# Tuning a nanobody against a bacterial DUF5615 protein

A leucine on a β-strand lay at the heart of the modelled site on this bacterial DUF5615 domain-containing protein. It offered the starting nanobody both a backbone to pair with and a hydrophobic side chain to rest against. All structures and binding outcomes described here came from computational prediction rather than experiment.

Target sequence: MKFLVDENVRKEVIEFLESSGYEVLLVPPGAEDEEIAQIAKETKSIILTHDQHFANILAYPPQEFSGIIRIKIHPPKAEDITAALHNLLNKLSYEEINKRLIVLEKDGFRIR

Starting nanobody: QVQLQESGGGLVQAGGSLRLSCAASERISSFAAIGWFRQGPGKEREFAAAIDLSYGRTYYADSVKGRFTISRDNDKNTVYLQMNSLKPDDTAVYYCAAPRLFIISAPGRPSAWDYWGQGTQVTVSS

Folding the sequences together gives this model.
């Protein structure tokens, strides 16, 4: 699995994904949402983001992507995000993430 | 087009130091990362060091870890490779490179880097 992240994703979350054996792709700093979306399609990577704009299914239809994981955890503690990601990735295969919008919460996740 | 230019190569005795510079035609902050590769006589191009330009994380090949330090200076729009405790085996053409997209988990693959400088020769004599 490949994850596409921007600079708003905590360094500790990136380290968790790397230590778990996943490929992590970093966009250029300040990349626009449309540029990030195009990169995700070209690389077939899962978007991992805090930005609720990617949860807008009219702007970013999930079926056009290899998965969108929107982090909705407050406060955004790295340990809570990594625990929630760990749980999600243990329960869902790539095929179950592909073409889906997933909302990541402190105590679980919702597939839209 | 993105242009990268290396400088600072030359001849140095073993145990000595050199600092390489990489200047870019665009602001370095617009890249996800800047890296250094090297190619010794009769060898394939190999990864030496990289710095990501969002978090400032540094990456080193095992062969240079502890001896080489990569850094950046945003004011001068330059990335540096400080090379200390040089050995004859460090003799190579050193290339500055930048990717369109930085693959954090595998910085050592030359094919993942899109823009390359022309190279600068470093020769370490015994």
């Amino acid at each position: 699995m490949k994850f596409l992240v921007d600079e708003n994703v905590r360094k500790e979350v990136i380290e968790f994904l790397e230590s778990s054996g996943y490929e992590v792709l970093l966009v250029p700093p300040g990349a626009e949402d449309e540029e990030i979306a195009q990169i995700a399609k070209e690389t077939k990577s899962i978007i991992l983001t805090h930005d609720q704009h990617f949860a807008n299914i009219l702007a970013y239809p999930p079926q056009e992507f290899s998965g969108i994981i929107r982090i909705k955890i407050h406060p955004p503690k790295a340990e809570d995000i990594t625990a929630a990601l760990h749980n999600l990735l243990n329960k869902l295969s790539y095929e179950e993430i592909n073409k889906r919008l997933i909302v990541l919460e402190k105590d679980g996740f919702r597939i839209r | 087009q993105v242009q990268l230019q290396e400088s600072g190569g030359g001849l140095v005795q073993a145990g000595g130091s050199l600092r390489l510079s990489c200047a870019a035609s665009e602001r370095i902050s617009s890249f996800a990362a800047i890296g250094w590769f090297r190619q010794g006589p009769g060898k394939e191009r190999e990864f030496a060091a990289a710095i990501d330009l969002s978090y400032g994380r540094t990456y080193y090949a095992d062969s240079v870890k502890g001896r080489f330090t990569i850094s950046r200076d945003n004011d001068k729009n330059t990335v540096y490779l400080q090379m200390n405790s040089l050995k004859p085996d460090d003799t190579a053409v050193y290339y500055c490179a930048a990717p369109r997209l930085f693959i954090i988990s595998a910085p050592g693959r030359p094919s993942a880097w899109d823009y390359w400088g022309q190279g600068t020769q470093v020769t370490v004599s015994s």

Numbering runs sequentially along each chain, not by an antibody scheme. The leucine was target Leu26. In the binder's CDR3 loop, Phe102 and Ile104 made backbone hydrogen bonds with target Leu26 and Val24, respectively. From CDR2, Tyr55 reached the same leucine, while Arg57 formed a salt bridge with target Glu18. Each trial was compared with the template, meaning the best design up to that point.

## Trial 1: Tyr55→Phe/Arg57→Ile

Tyr55→Phe/Arg57→Ile was predicted to impair binding. Tyr55 had lain against target Glu7, Lys11, Ile14 and Leu26 and hydrogen-bonded to the backbone of Asp6 and Val9. Phenylalanine lacks the hydroxyl for those bonds, and isoleucine cannot form Arg57's salt bridge. Either loss may have mattered, but the variant could not be placed reliably on the target.

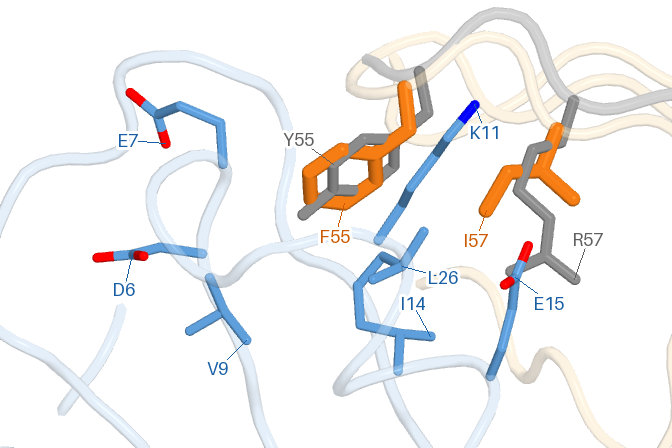
Tyr55→Phe/Arg57→Ile near target Asp6, Val9 and Lys11, with old side chains gray, new ones orange and target residues blue. These views use one predicted model apiece and draw its polar contacts as dashes; the text follows the consensus of the predictions, so the two can differ.

## Trial 2: Arg57→Asn/Ile104→Phe

Arg57→Asn/Ile104→Phe was predicted to be tolerated, and the template stayed. Ile104 had touched target Ile14 and Leu26, a hydrophobic patch that might also accept phenylalanine. The result hinted that Arg57's salt bridge was dispensable, although the variant's position was uncertain.

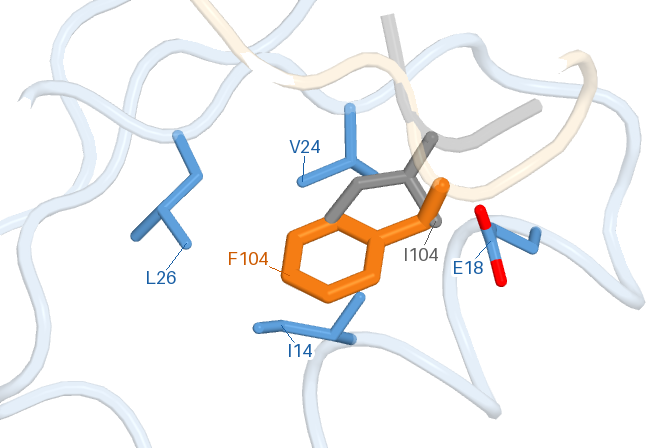
Ile104→Phe beside target Ile14, Glu18, Val24 and Leu26.

## Trial 3: Phe31→Leu/Ile104→Lys

Predicted binding weakened with Phe31→Leu/Ile104→Lys. Phe31, in CDR1, had only grazed target Pro29, whereas Ile104 had sat on hydrophobic side chains where a charge could be costly. With paired substitutions and no dependable structure, the cause remained open.

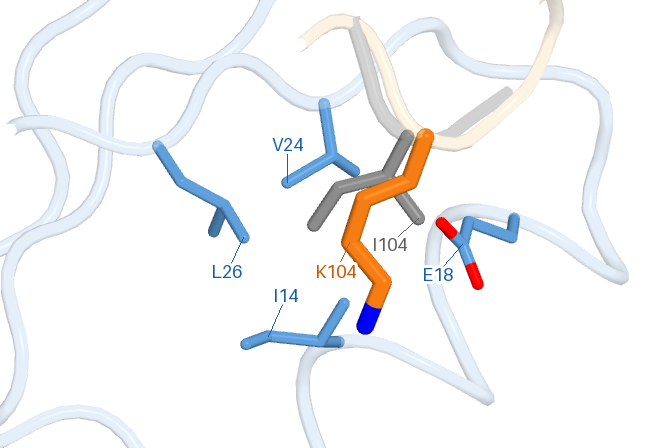
Ile104→Lys among target Ile14, Glu18, Val24 and Leu26.

## Trial 4: Leu101→Glu

Leu101→Glu, in CDR3, was predicted to be damaging. The leucine had nestled against target Leu25, Val27 and Ile39. No trustworthy arrangement emerged for the variant, but a carboxylate would probably shed water there without gaining a polar partner.

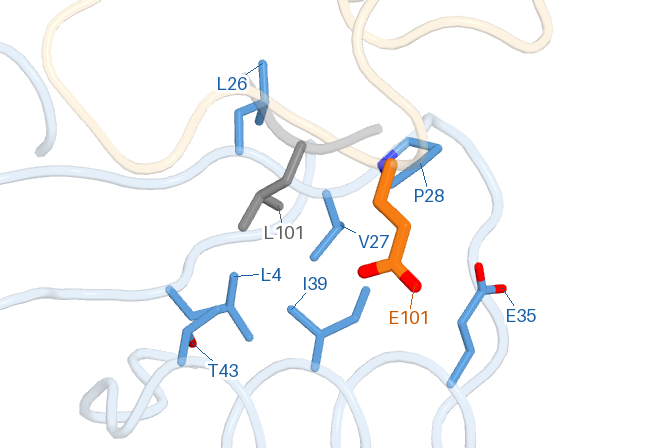
Leu101→Glu, laid onto the template's pose, near target Val27, Ile39 and Thr43.

## Trial 5: Tyr55→Arg/Ile103→Val

Together, Tyr55→Arg/Ile103→Val were predicted to weaken binding. Arginine replaced a rigid ring with a flexible cation near target Lys11, plausibly a poor match. Valine shortened a CDR3 side chain that had rested on target Glu23 and Leu25. The new contacts were too uncertain to read.

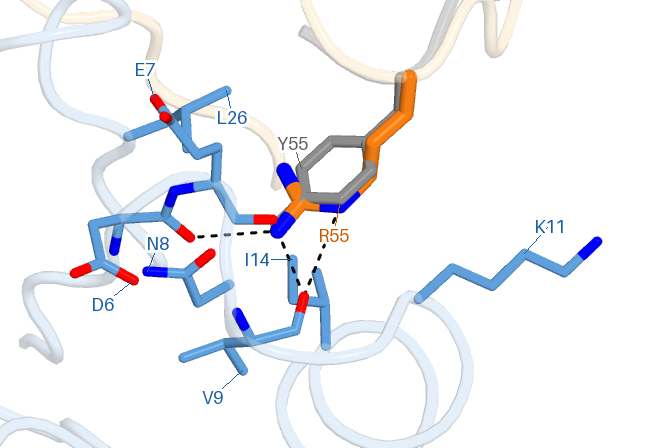
Tyr55→Arg near target Asp6, Glu7, Lys11 and Leu26.

## Trial 6: Leu53→Tyr/Tyr55→Val

The CDR2 pair Leu53→Tyr/Tyr55→Val was predicted to impair binding. Leu53 had scarcely reached target Pro29, and a tyrosine there apparently could not replace the ring and hydroxyl lost at position 55. Again, the binding geometry was unresolved.

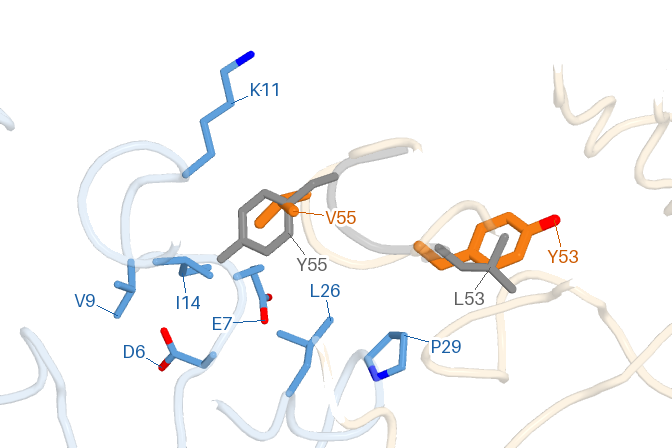
Leu53→Tyr/Tyr55→Val with target Asp6, Val9, Leu26 and Pro29.

## Trial 7: Leu101→Tyr

Leu101→Tyr was predicted to improve binding greatly, and the variant became the template. Tyrosine kept the contacts with target Leu25 and Ile39 and exchanged Val27 for Thr43. Elsewhere, binder Ala32 met target Pro28, binder Ser54 met target Glu7, and binder Arg100 gained a salt bridge with target Glu42. The larger ring probably spanned strand and helix better, helping the whole nanobody settle.

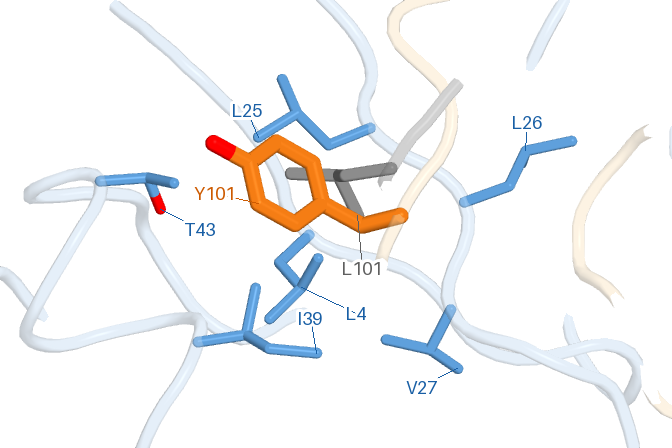
Leu101→Tyr beside target Leu25, Val27, Ile39 and Thr43.

## Trial 8: Ser29→Leu

Ser29→Leu, in CDR1, left predicted binding about the same and was not kept. Both side chains merely brushed target Pro29, so the added hydrophobic surface presumably had little to cover.

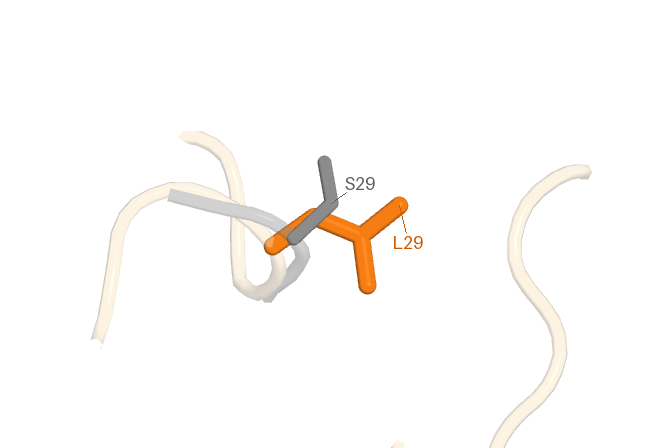
Ser29→Leu, with no target residue close enough to be drawn.

## Trial 9: Phe102→Tyr

Phe102→Tyr was predicted to weaken binding. Both residues leaned on target Leu26 and hydrogen-bonded to it through the backbone, so the contacts did not explain the cost of the added hydroxyl.

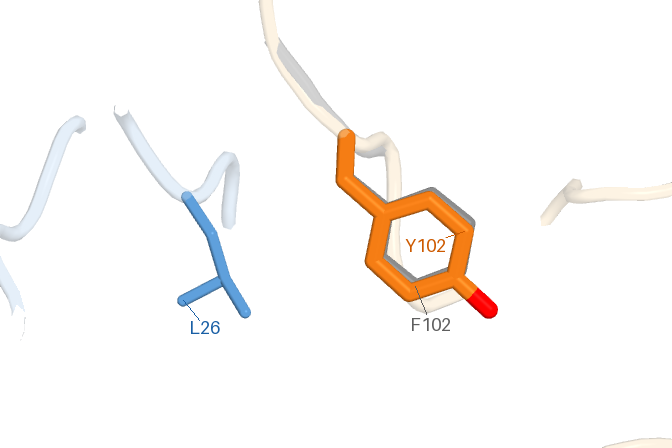
Phe102→Tyr next to target Leu26.

## Trial 10: Tyr55→Met/Arg57→Gln

Tyr55→Met/Arg57→Gln was predicted to be damaging. Methionine retained only target Lys11, giving up the hydrogen bonds and the packing against Ile14 and Leu26. Gln57 found no lasting partner, and binder Ser54 lost target Glu7. Removing the tyrosine was a likely cause, though it was not tested alone.

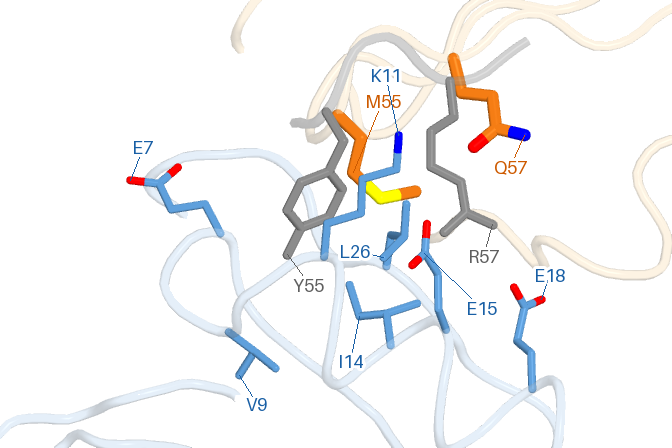
Tyr55→Met/Arg57→Gln near target Lys11, Ile14, Glu18 and Leu26.

## Trial 11: Arg57→Met/Ile103→Val

Arg57→Met/Ile103→Val was predicted to strengthen binding, and both substitutions entered the template. Met57 traded the salt bridge with target Glu18 for packing against Lys11. Val103 still touched target Glu23, and binder Ala32 gained target Val27. A neutral chain may have suited the lysine's hydrocarbon stem, but neither substitution could be credited separately.

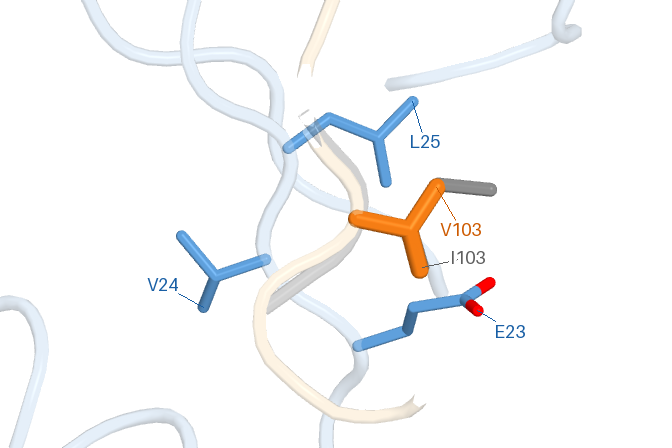
Ile103→Val alongside target Glu23, Val24 and Leu25.

## Trial 12: Ala32→Glu/Ser54→Tyr

With Ala32→Glu/Ser54→Tyr, predicted binding weakened sharply. Glu32, in CDR1, added target Leu26. Tyr54, in CDR2, spread over target Asp6, Glu7, Leu26 and Pro29 and bonded to the backbone of Glu7 and Val27. However, binder Asp52 and Tyr55 lost target Leu26, and Tyr55 lost its bond to target Asp6. The bulkier residues seemed to gain contacts by displacing more useful ones.

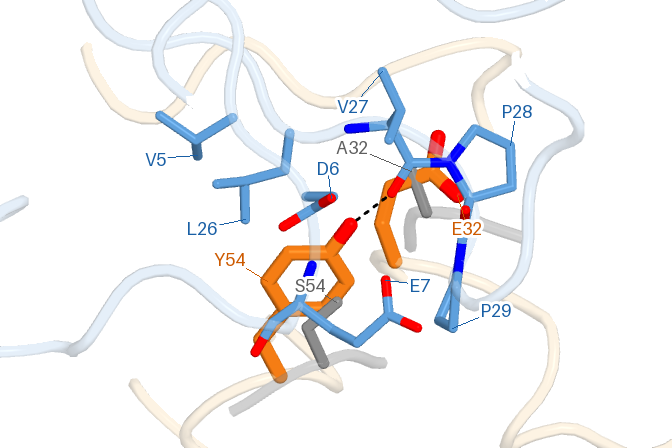
Ala32→Glu/Ser54→Tyr with target Asp6, Glu7, Leu26 and Pro28.

## Trial 13: Ser29→Leu/Arg100→Pro

Ser29→Leu/Arg100→Pro was predicted to be highly damaging. The salt bridge to target Glu42 vanished, and binder Ala32, Ser54 and Phe102 each lost packing. Because Ser29→Leu had been neutral in an earlier template, proline was the likelier cause, perhaps by both removing the charge and constraining CDR3.

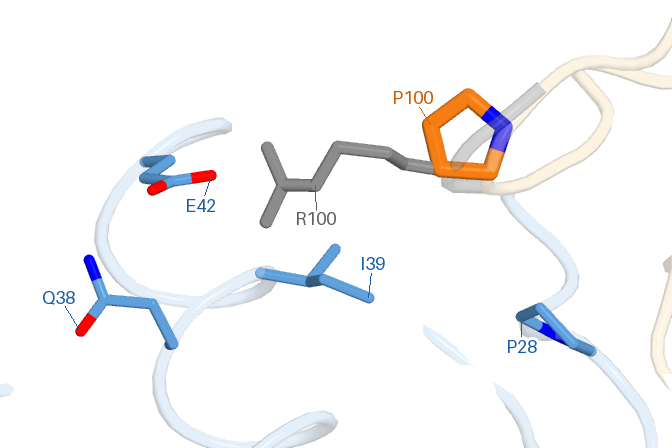
Arg100→Pro near target Pro28, Ile39 and Glu42.

## Trial 14: Arg100→Asn/Ile104→Lys

Arg100→Asn/Ile104→Lys was predicted to impair binding severely. Asn100 lost the bridge to target Glu42 and only skimmed Pro28 and Ile39. Lys104 kept the backbone bond to target Val24 and gained a salt bridge with Glu18. That new pair apparently could not offset losing Arg100, placing a charge beside target Ile14 and Leu26, or both.

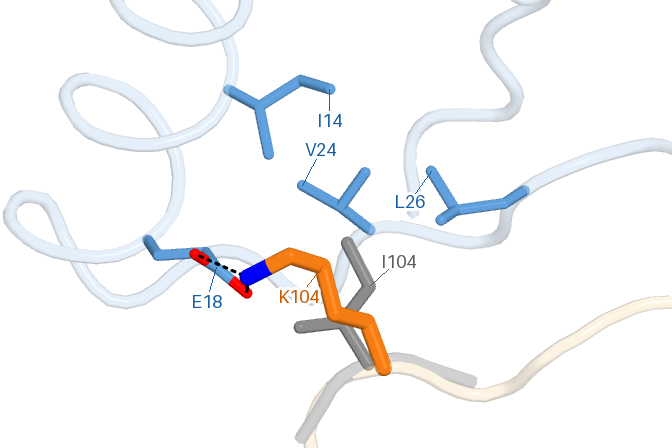
Ile104→Lys beside target Ile14, Glu18, Val24 and Leu26.

## Trial 15: Phe102→Leu

Predicted binding was impaired by Phe102→Leu. The bond and packing with target Leu26 persisted, while binder Val103 gained target Leu25 and binder Ala32 lost target Val27. These small shifts gave no clear explanation, though phenylalanine's exact shape may have mattered.

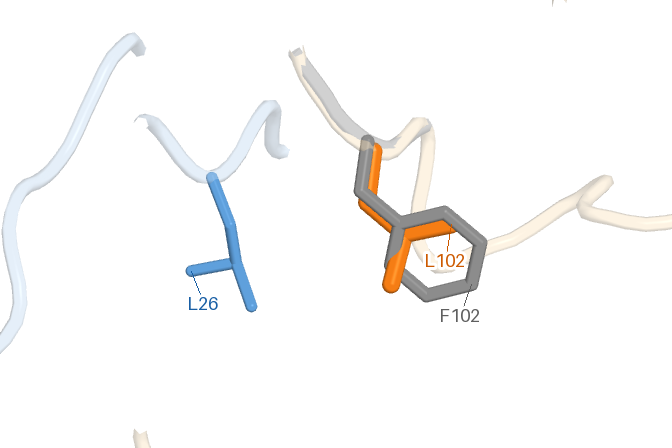
Phe102→Leu next to target Leu26.

## Trial 16: Ala106→Lys/Pro110→Val

Ala106→Lys/Pro110→Val was predicted to be advantageous, and both were carried forward. Neither CDR3 position had held a stable contact before. Lys106 now formed a salt bridge with target Glu23, while Val110 still had no partner. The bridge was a plausible reason, but replacing proline could also have helped the loop's shape.

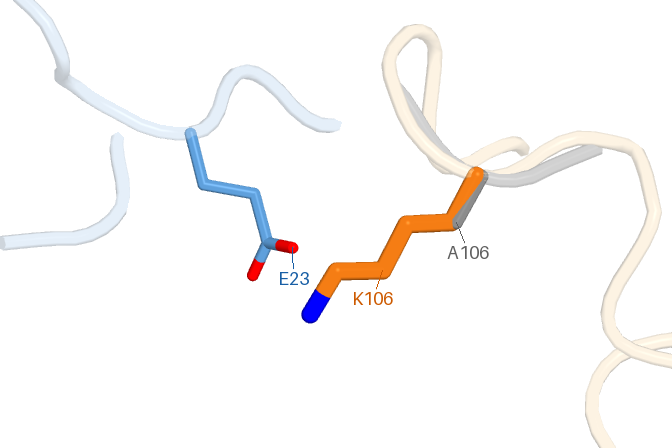
Ala106→Lys with target Glu23.

## Trial 17: Phe31→Leu/Asp52→Phe

Phe31→Leu/Asp52→Phe was predicted to weaken binding greatly. Position 31 stayed peripheral, and Phe52, in CDR2, touched target Leu26 as aspartate had. Yet binder Ser54 lost target Glu7, and binder Tyr55 lost target Asp6 and Leu26. As in trial 12, added bulk may have dislodged the tyrosine.

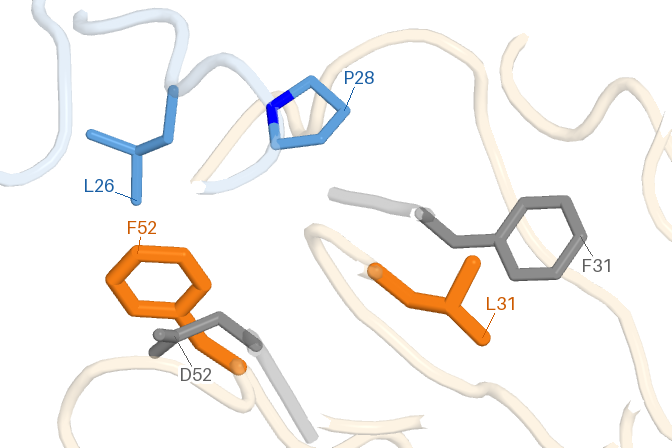
Phe31→Leu/Asp52→Phe near target Leu26 and Pro28.

## Trial 18: Lys106→Arg

Lys106→Arg was predicted to be tolerated, and the template kept lysine. Either residue paired with target Glu23, suggesting that charge mattered more than shape here.

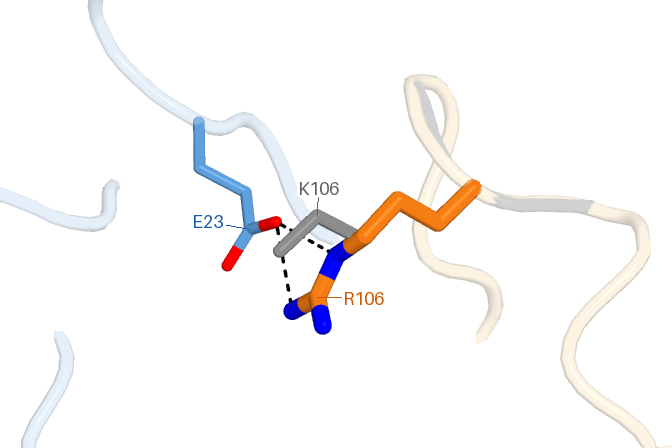
Lys106→Arg with target Glu23.

## Trial 19: Ser54→Arg

Ser54→Arg was predicted to be severely damaging. Arginine still touched target Glu7 and added a hydrogen bond to its backbone, but binder Tyr55 lost its bond to target Asp6. This single substitution gave the clearest support for the idea that large neighbours unsettled Tyr55.

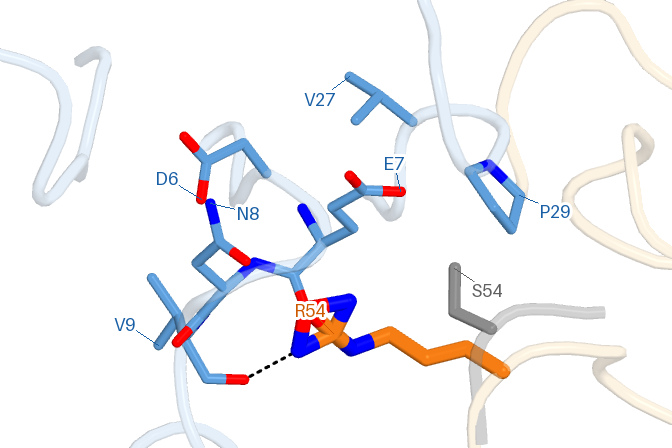
Ser54→Arg near target Asp6, Glu7, Val9 and Pro29.

## The resulting design

The best design came from trial 16 and carried Arg57→Met/Leu101→Tyr/Ile103→Val/Ala106→Lys/Pro110→Val. It was predicted to bind far better than the starting nanobody, with a confidently modelled interface.

Final sequence: QVQLQESGGGLVQAGGSLRLSCAASERISSFAAIGWFRQGPGKEREFAAAIDLSYGMTYYADSVKGRFTISRDNDKNTVYLQMNSLKPDDTAVYYCAAPRYFVISKPGRVSAWDYWGQGTQVTVSS

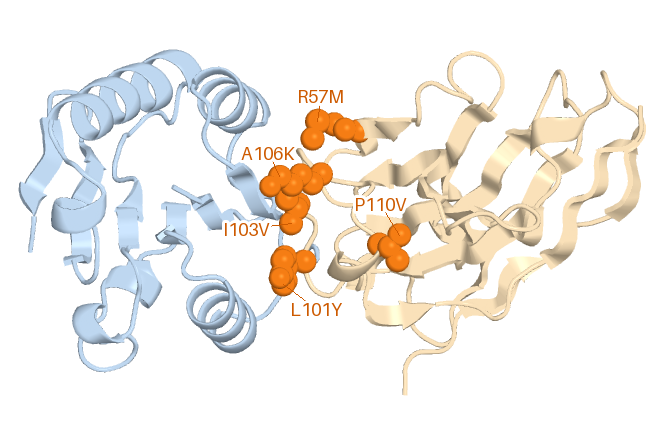
The final complex, with the target pale blue, the binder pale orange and side chains that differ from the start as orange spheres.

## What this target wants from a binder

The predictions favored a CDR3 that paired its backbone with target Val24 and Leu26. Along that loop, they preferred tyrosine at 101 against target Leu25, Ile39 and Thr43, and phenylalanine over tyrosine or leucine at 102. Paired substitutions pointed less firmly to hydrophobic residues at 103 and 104, arginine at 100 for target Glu42, and a positive side chain at 106 for target Glu23.

In CDR2, they favored Tyr55, with its ring on target Lys11, Ile14 and Leu26 and its hydroxyl able to reach the backbone of Asp6 and Val9. Every variant replacing it fared worse, although each carried another substitution. Compact residues at binder positions 52 and 54 appeared to protect that arrangement, and position 57 did not need a charge.

The predictions argued against bulk beside Tyr55, an acid at 101 and, more tentatively, lysine at 104 or losing Arg100. New contacts did not pay when they came at the expense of these anchors.